The target was a DUF3892 domain-containing protein from Ignavibacteria, possibly a single domain of the full protein.

Target sequence: MIERKVTNTRKDENGRIIDFCNPVEWWSPRNAIEVINDIEESYYLYYVVVNGQKVLIKVINGSVEKFLRTDPDKTTKNYLDDLPVLESTMHK

The starting design was a helical minibinder of 79 residues: SAEIIRRARALKRAARENPESVSIEDLGFYIDYQPIVDGDLPLLERLAELLRKSKRPGAEALYQRLRRVIAEDLARRQQ

Computed backbone of the complex, before any changes:
């Protein structure tokens, strides 16, 4: 199974994660809907490094919609919110 | 899985027929999974040349990844 390390996120105006990123990787940025599909289709595994340990990102079925968080069996909180947020910049 | 094999096989054919019509994402998927559909080193070399010349977003990064994939394949053949 191919694994993708996530090092950064991008968030919308409401603080919702919209992109999963690793700036040195060809696949980055990848939007959250596509990441959910990649995981559910078993195309890719996504992970973060927390305290030197690989922790998978899982799809969670919420009451309204699916969302992503670090594996709840391995982490007490969602470490995705701890990742550095890439700035949106207007430049050319 | 059978779904990955079907998608990789379809992308192999599309890349052979008209690689410029295949998205960077789909080329990346094929490159990631091409070993499970019997590889094709000549095709990988063609894709590398296309990506090297391409101005499409993501092409340069995928080119660098594909270069490593090709180098690893060549190393295995020479053991």
């Amino acid at each position: 199974m191919i694994e993708r390390k996530v090092t950064n996120t991008r968030k919308d105006e409401n603080g919702r994660i919209i992109d999963f990123c690793n700036p040195v990787e060809w696949w980055s940025p990848r939007n959250a809907i596509e990441v959910i599909n990649d995981i559910e289709e078993s195309y890719y595994l996504y992970y973060v490094v927390v305290n030197g340990q690989k922790v998978l990102i899982k799809v969670i079925n919420g009451s309204v919609e699916k969302f992503l968080r670090t594996d709840p069996d391995k982490t007490t909180k969602n470490y995705l919110d701890d990742l550095p947020v890439l700035e949106s910049t207007m430049h050319k | 899985s059978a779904e990955i094999i079907r998608r990789a096989r379809a992308l192999k054919r599309a890349a052979r027929e008209n690689p410029e019509s295949v998205s960077i994402e789909d080329l990346g998927f094929y490159i990631d999974y091409q070993p499970i559909v019997d590889g094709d080193l000549p095709l990988l070399e063609r894709l590398a040349e296309l990506l090297r010349k391409s101005k499409r977003p993501g092409a340069e990064a995928l080119y660098q990844r594909l270069r490593r994939v090709i180098a690893e394949d060549l190393a295995r053949r020479q053991q």

The site lay mostly in the target's loops, at M1, I2, W26, R30, S42, Y43 and Y44, with R4 on a strand and E41 in a helix. All structures and effects on binding described here were computed, and none was measured in a laboratory. Each variant was compared with the baseline, the best design up to that point.

Y33E changed a tyrosine in the binder's second helix that packed on target I2 and hydrogen-bonded to the backbone of target Y43. The variant came out far behind in the prediction, with no reliable placement on the target. Glutamate probably could not replace the ring's broad nonpolar surface.

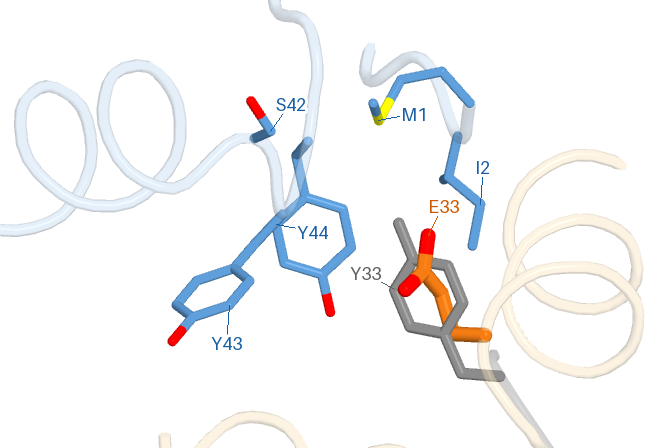
Y33E is shown with target M1, I2, S42, Y43 and Y44, with the old side chain gray, the new one orange and target residues blue. Only one of the repeated predictions is pictured each time, with dashes for its possible hydrogen bonds; some don't hold up in repeat predictions, and the text doesn't count them.

L62V shortened a leucine in the binder's fourth helix that rested against target W26. Predicted affinity decreased sharply, and the binding pose became uncertain. Valine is also hydrophobic, but its shorter, beta-branched shape may have fitted the indole ring poorly.

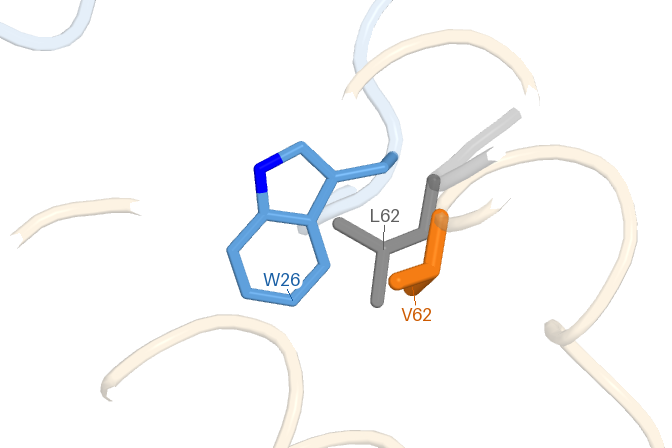
L62V is shown with target W26.

F29L replaced a phenylalanine in the binder's second helix that lay against target Y43 and Y44. This variant ranked much lower, and no dependable complex emerged. The pair of tyrosines likely favored a flat aromatic partner over a branched aliphatic one.

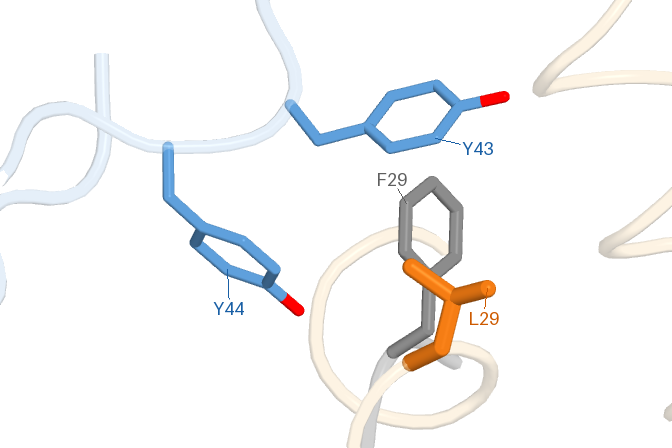
F29L is shown with target Y43 and Y44.

D32V altered an aspartate on the same binder helix that contacted target I2 and hydrogen-bonded to target Y44. The modelled interaction got far weaker, leaving the binder's position in doubt. Valine could offer nonpolar contact to the isoleucine, but its side chain cannot form a hydrogen bond, which may have been the greater loss.

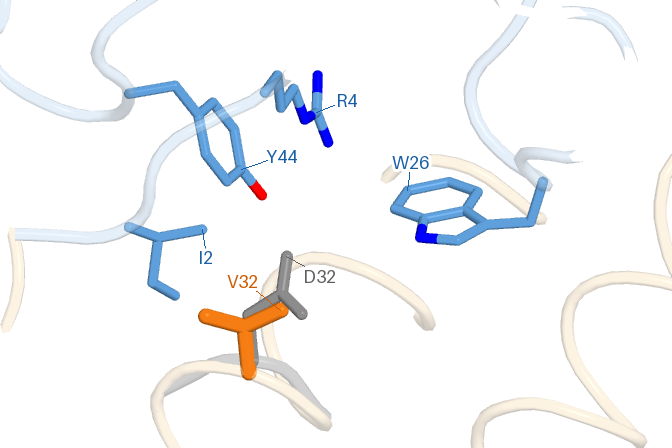
D32V, laid onto the earlier design's pose, is shown with target I2, R4, W26 and Y44.

D32W put a large aromatic residue in place of that aspartate, between target I2 and Y44. It fell well behind in the prediction and could not be placed with confidence. Taken with valine, this suggested that the position needed a compact hydrogen-bond acceptor more than extra hydrophobic surface.

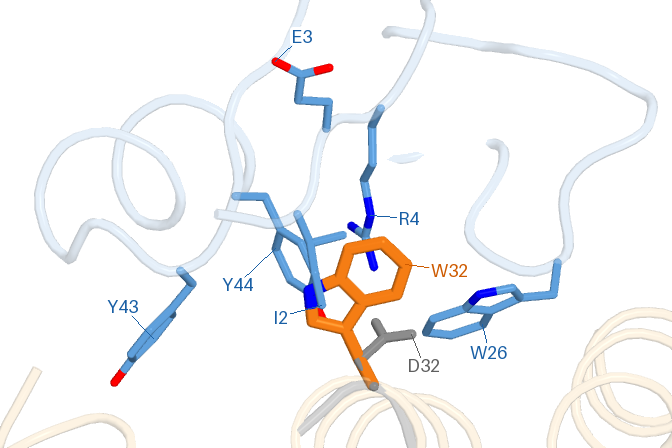
D32W, laid onto the earlier design's pose, is shown with target I2, E3, R4, W26, Y43 and Y44.

I24Y enlarged a residue in the binder's second helix that only grazed target W26. The variant ranked lower, and its pose was unreliable. So faint an original contact did not explain the result, though the larger ring may have disturbed nearby packing.

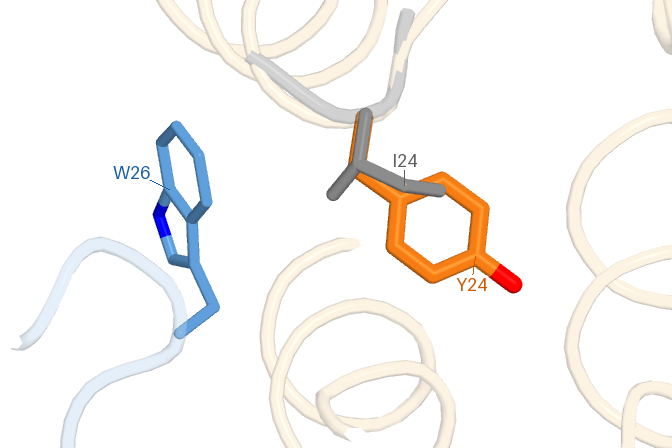
I24Y is shown with target W26.

L62F exchanged the binder leucine lying on target W26 for an aromatic residue. Predicted affinity decreased, and no well-defined binding mode was found. With both a smaller and a larger hydrophobic residue trailing leucine, this contact appeared to depend on shape.

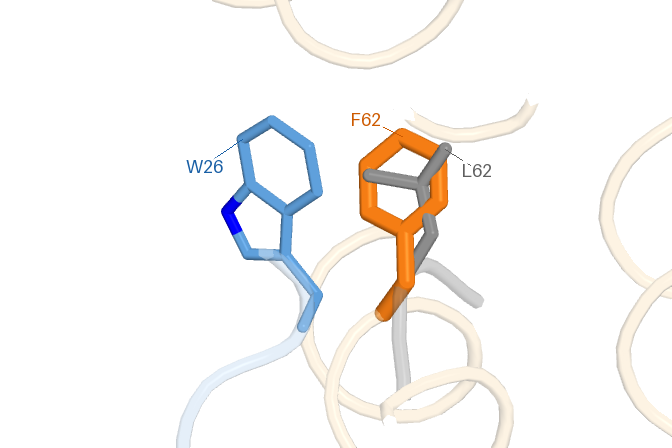
L62F is shown with target W26.

L62D introduced a negative charge at the same binder contact with target W26. The modelled interaction weakened greatly, again without a trustworthy pose. A carboxylate is costly to strip of water and would be a poor substitute for leucine against the face of a tryptophan.

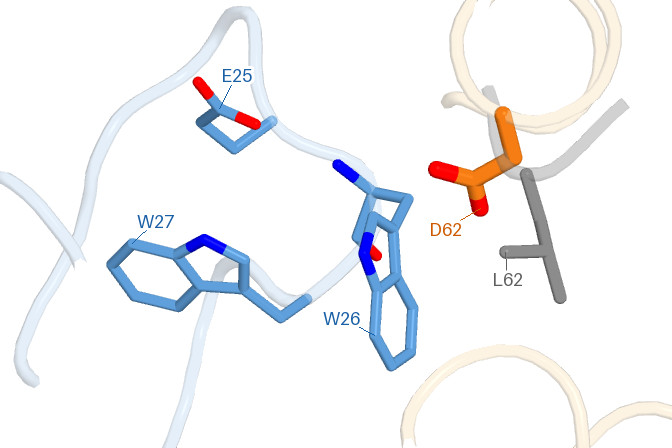
L62D, laid onto the earlier design's pose, is shown with target E25, W26 and W27.

E25D shortened a glutamate in the binder's second helix that formed a salt bridge with target R30 but also sat near the negatively charged target E34. The variant came out ahead in the prediction and became the baseline. Binder D25 kept the salt bridge and was no longer close to E34, so the shorter side chain probably preserved the attraction while easing the repulsion.

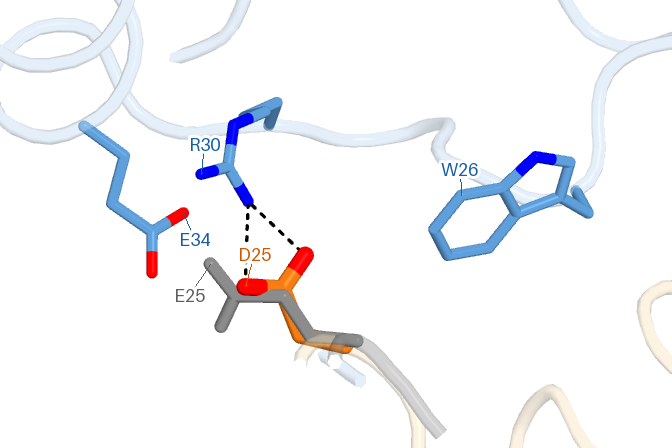
E25D is shown with target W26, R30 and E34.

F29V placed a small branched residue where the binder's phenylalanine met target Y43 and Y44. It ranked far below the baseline, with its placement unresolved. As with leucine, the likely cause was the loss of a ring broad enough to cover both tyrosines.

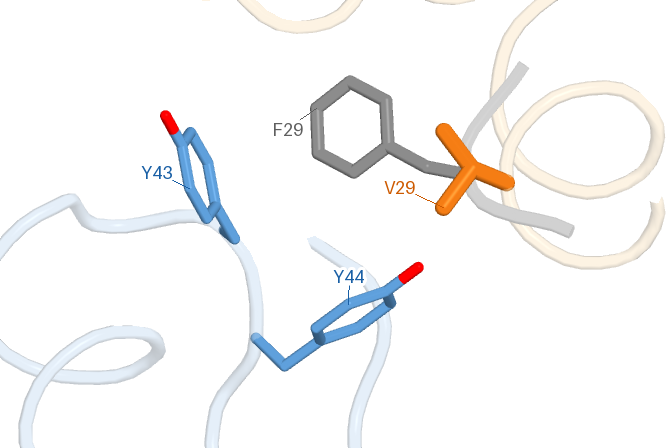
F29V is shown with target Y43 and Y44.

Y33H substituted a smaller ring for the binder tyrosine that touched target I2 and bonded to the backbone of target Y43. Predicted affinity decreased. Binder H33 packed on Y43, and binder D32 gained packing against target Y44, but position 33 lost both its I2 contact and its backbone hydrogen bond. Histidine seemed to retain enough ring character to hold a pose while lacking tyrosine's reach.

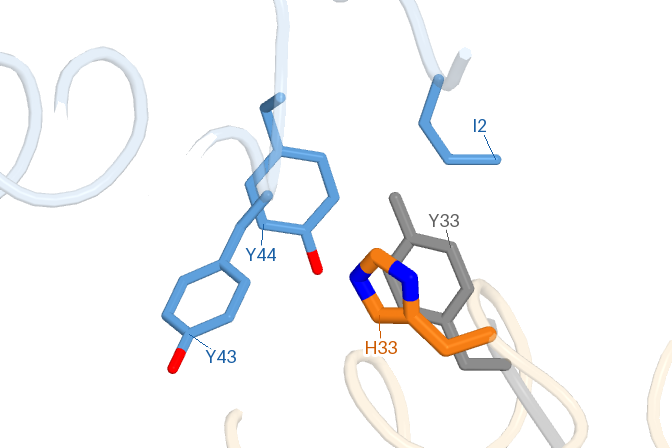
Y33H is shown with target I2, Y43 and Y44.

E3A trimmed a glutamate in the binder's first helix that made only glancing contact with target Y43. The modelled interaction got much stronger, and the baseline now carried E3A/E25D. Binder A3 merely brushed target E41 and Y43, while binder Y33 gained a hydrogen bond to the backbone of target I2. Removing bulk, and perhaps a negative charge near E41, may have let the binder settle more closely, although the alanine's own contacts did not account for so large a gain.

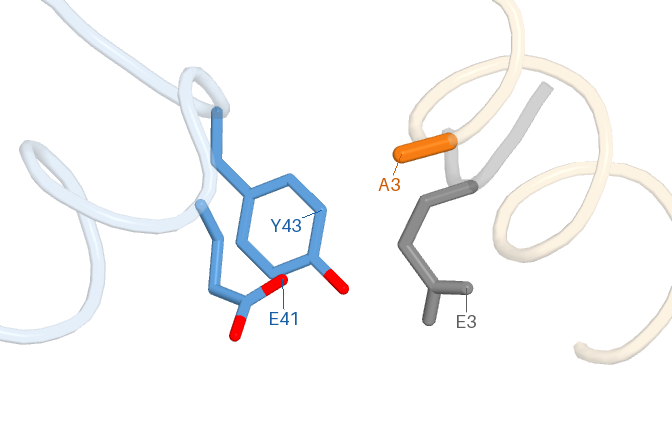
E3A is shown with target E41 and Y43.

Y33L replaced the binder tyrosine that by then packed on target I2 and Y44 and hydrogen-bonded to the backbones of target I2 and Y43. The variant dropped far down the ranking, and no credible pose remained. Leucine kept hydrophobic character but had neither ring nor hydroxyl. Alongside glutamate and histidine, it suggested that the site used tyrosine's length, flat surface and polar tip together.

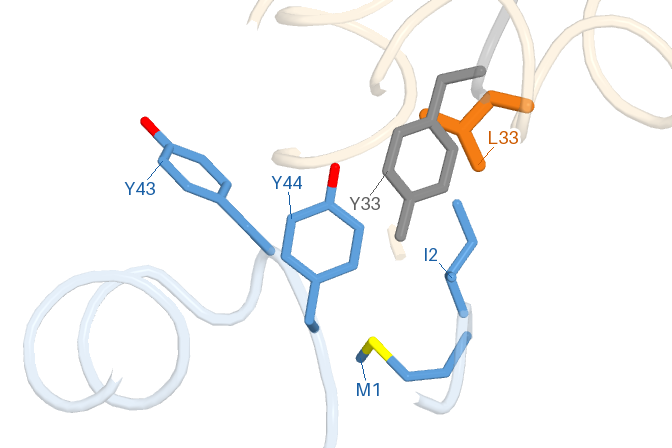
Y33L is shown with target M1, I2, Y43 and Y44.

D25K reversed the charge of the binder residue paired with target R30. Predicted affinity decreased steeply. The lysine hydrogen-bonded to the backbones of target W27 and P29, but it also brought a positive charge close to R30. Those new bonds apparently could not make up for turning a salt bridge into a repulsion.

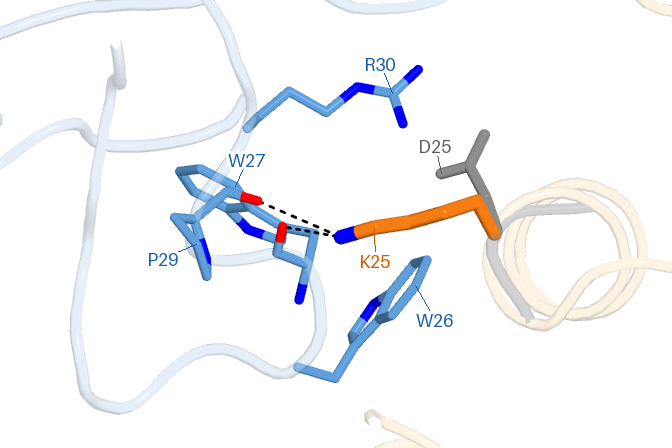
D25K is shown with target W26, W27, P29 and R30.

A3W added bulk where the binder's alanine lightly touched target E41 and Y43. It came out far behind the baseline in the prediction. The tryptophan packed on Y43 and binder R7 gained a hydrogen bond to that residue, but binder Y33 lost its bond to the backbone of target I2. That bond had appeared with alanine, which supported the idea that a small residue here let the second helix seat better.

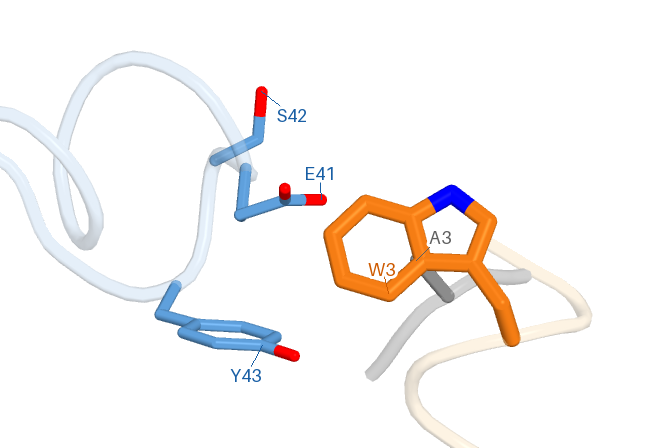
A3W is shown with target E41, S42 and Y43.

D25Y swapped the binder aspartate in the salt bridge with target R30 for a neutral aromatic residue. The modelled interaction was about as strong as before, and the baseline kept D25. The tyrosine hydrogen-bonded to target R4 and R30 and packed on both, as well as on target W26. These contacts plausibly offset the lost salt bridge, so a negative charge was not essential here.

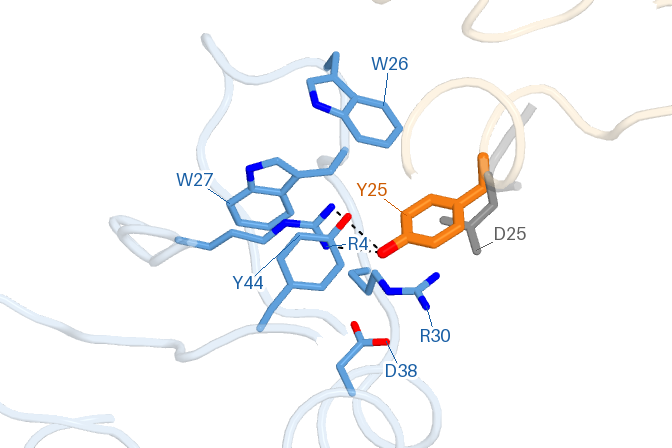
D25Y is shown with target R4, W26, W27, R30, D38 and Y44.

The best design overall was E3A/E25D, which ranked far above the start and had a confidently predicted interface.

Final sequence: SAAIIRRARALKRAARENPESVSIDDLGFYIDYQPIVDGDLPLLERLAELLRKSKRPGAEALYQRLRRVIAEDLARRQQ

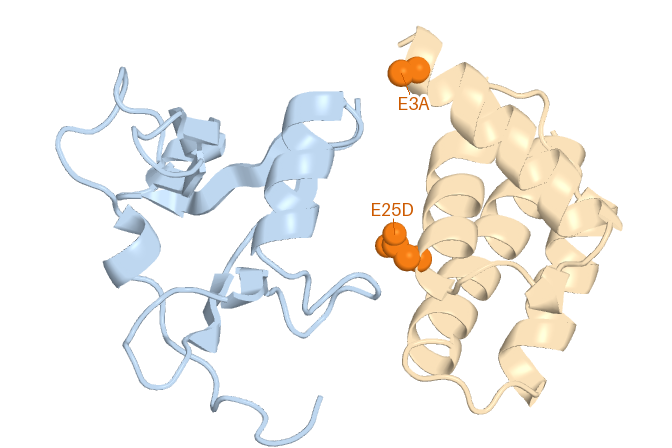
The whole final complex is shown with the target pale blue, the binder pale orange and the side chains that differ from the start as orange spheres.

The predictions favored an interface built around the binder's second helix. They called for phenylalanine at 29 against target Y43 and Y44, and tyrosine at 33 to pack on target I2 and Y44 and bond to the I2 and Y43 backbones. Aspartate suited binder position 32, where in the final model it contacted target I2, hydrogen-bonded to Y44 and formed a salt bridge with R4. Target W26 preferred leucine at binder position 62, flanked by binder A61 and R65, while binder I4 and R7 lay on target Y43; those four supporting residues were not varied.

At the edges, the predictions favored a small residue such as alanine at binder position 3, and aspartate or tyrosine at 25 to engage target R30. They disfavored a positive charge facing R30, an acid reaching toward target E34, bulk at binder positions 3 and 24, hydrophobic replacements at 32, loss of the native ring at 29 or 33, and a change of shape or charge at 62.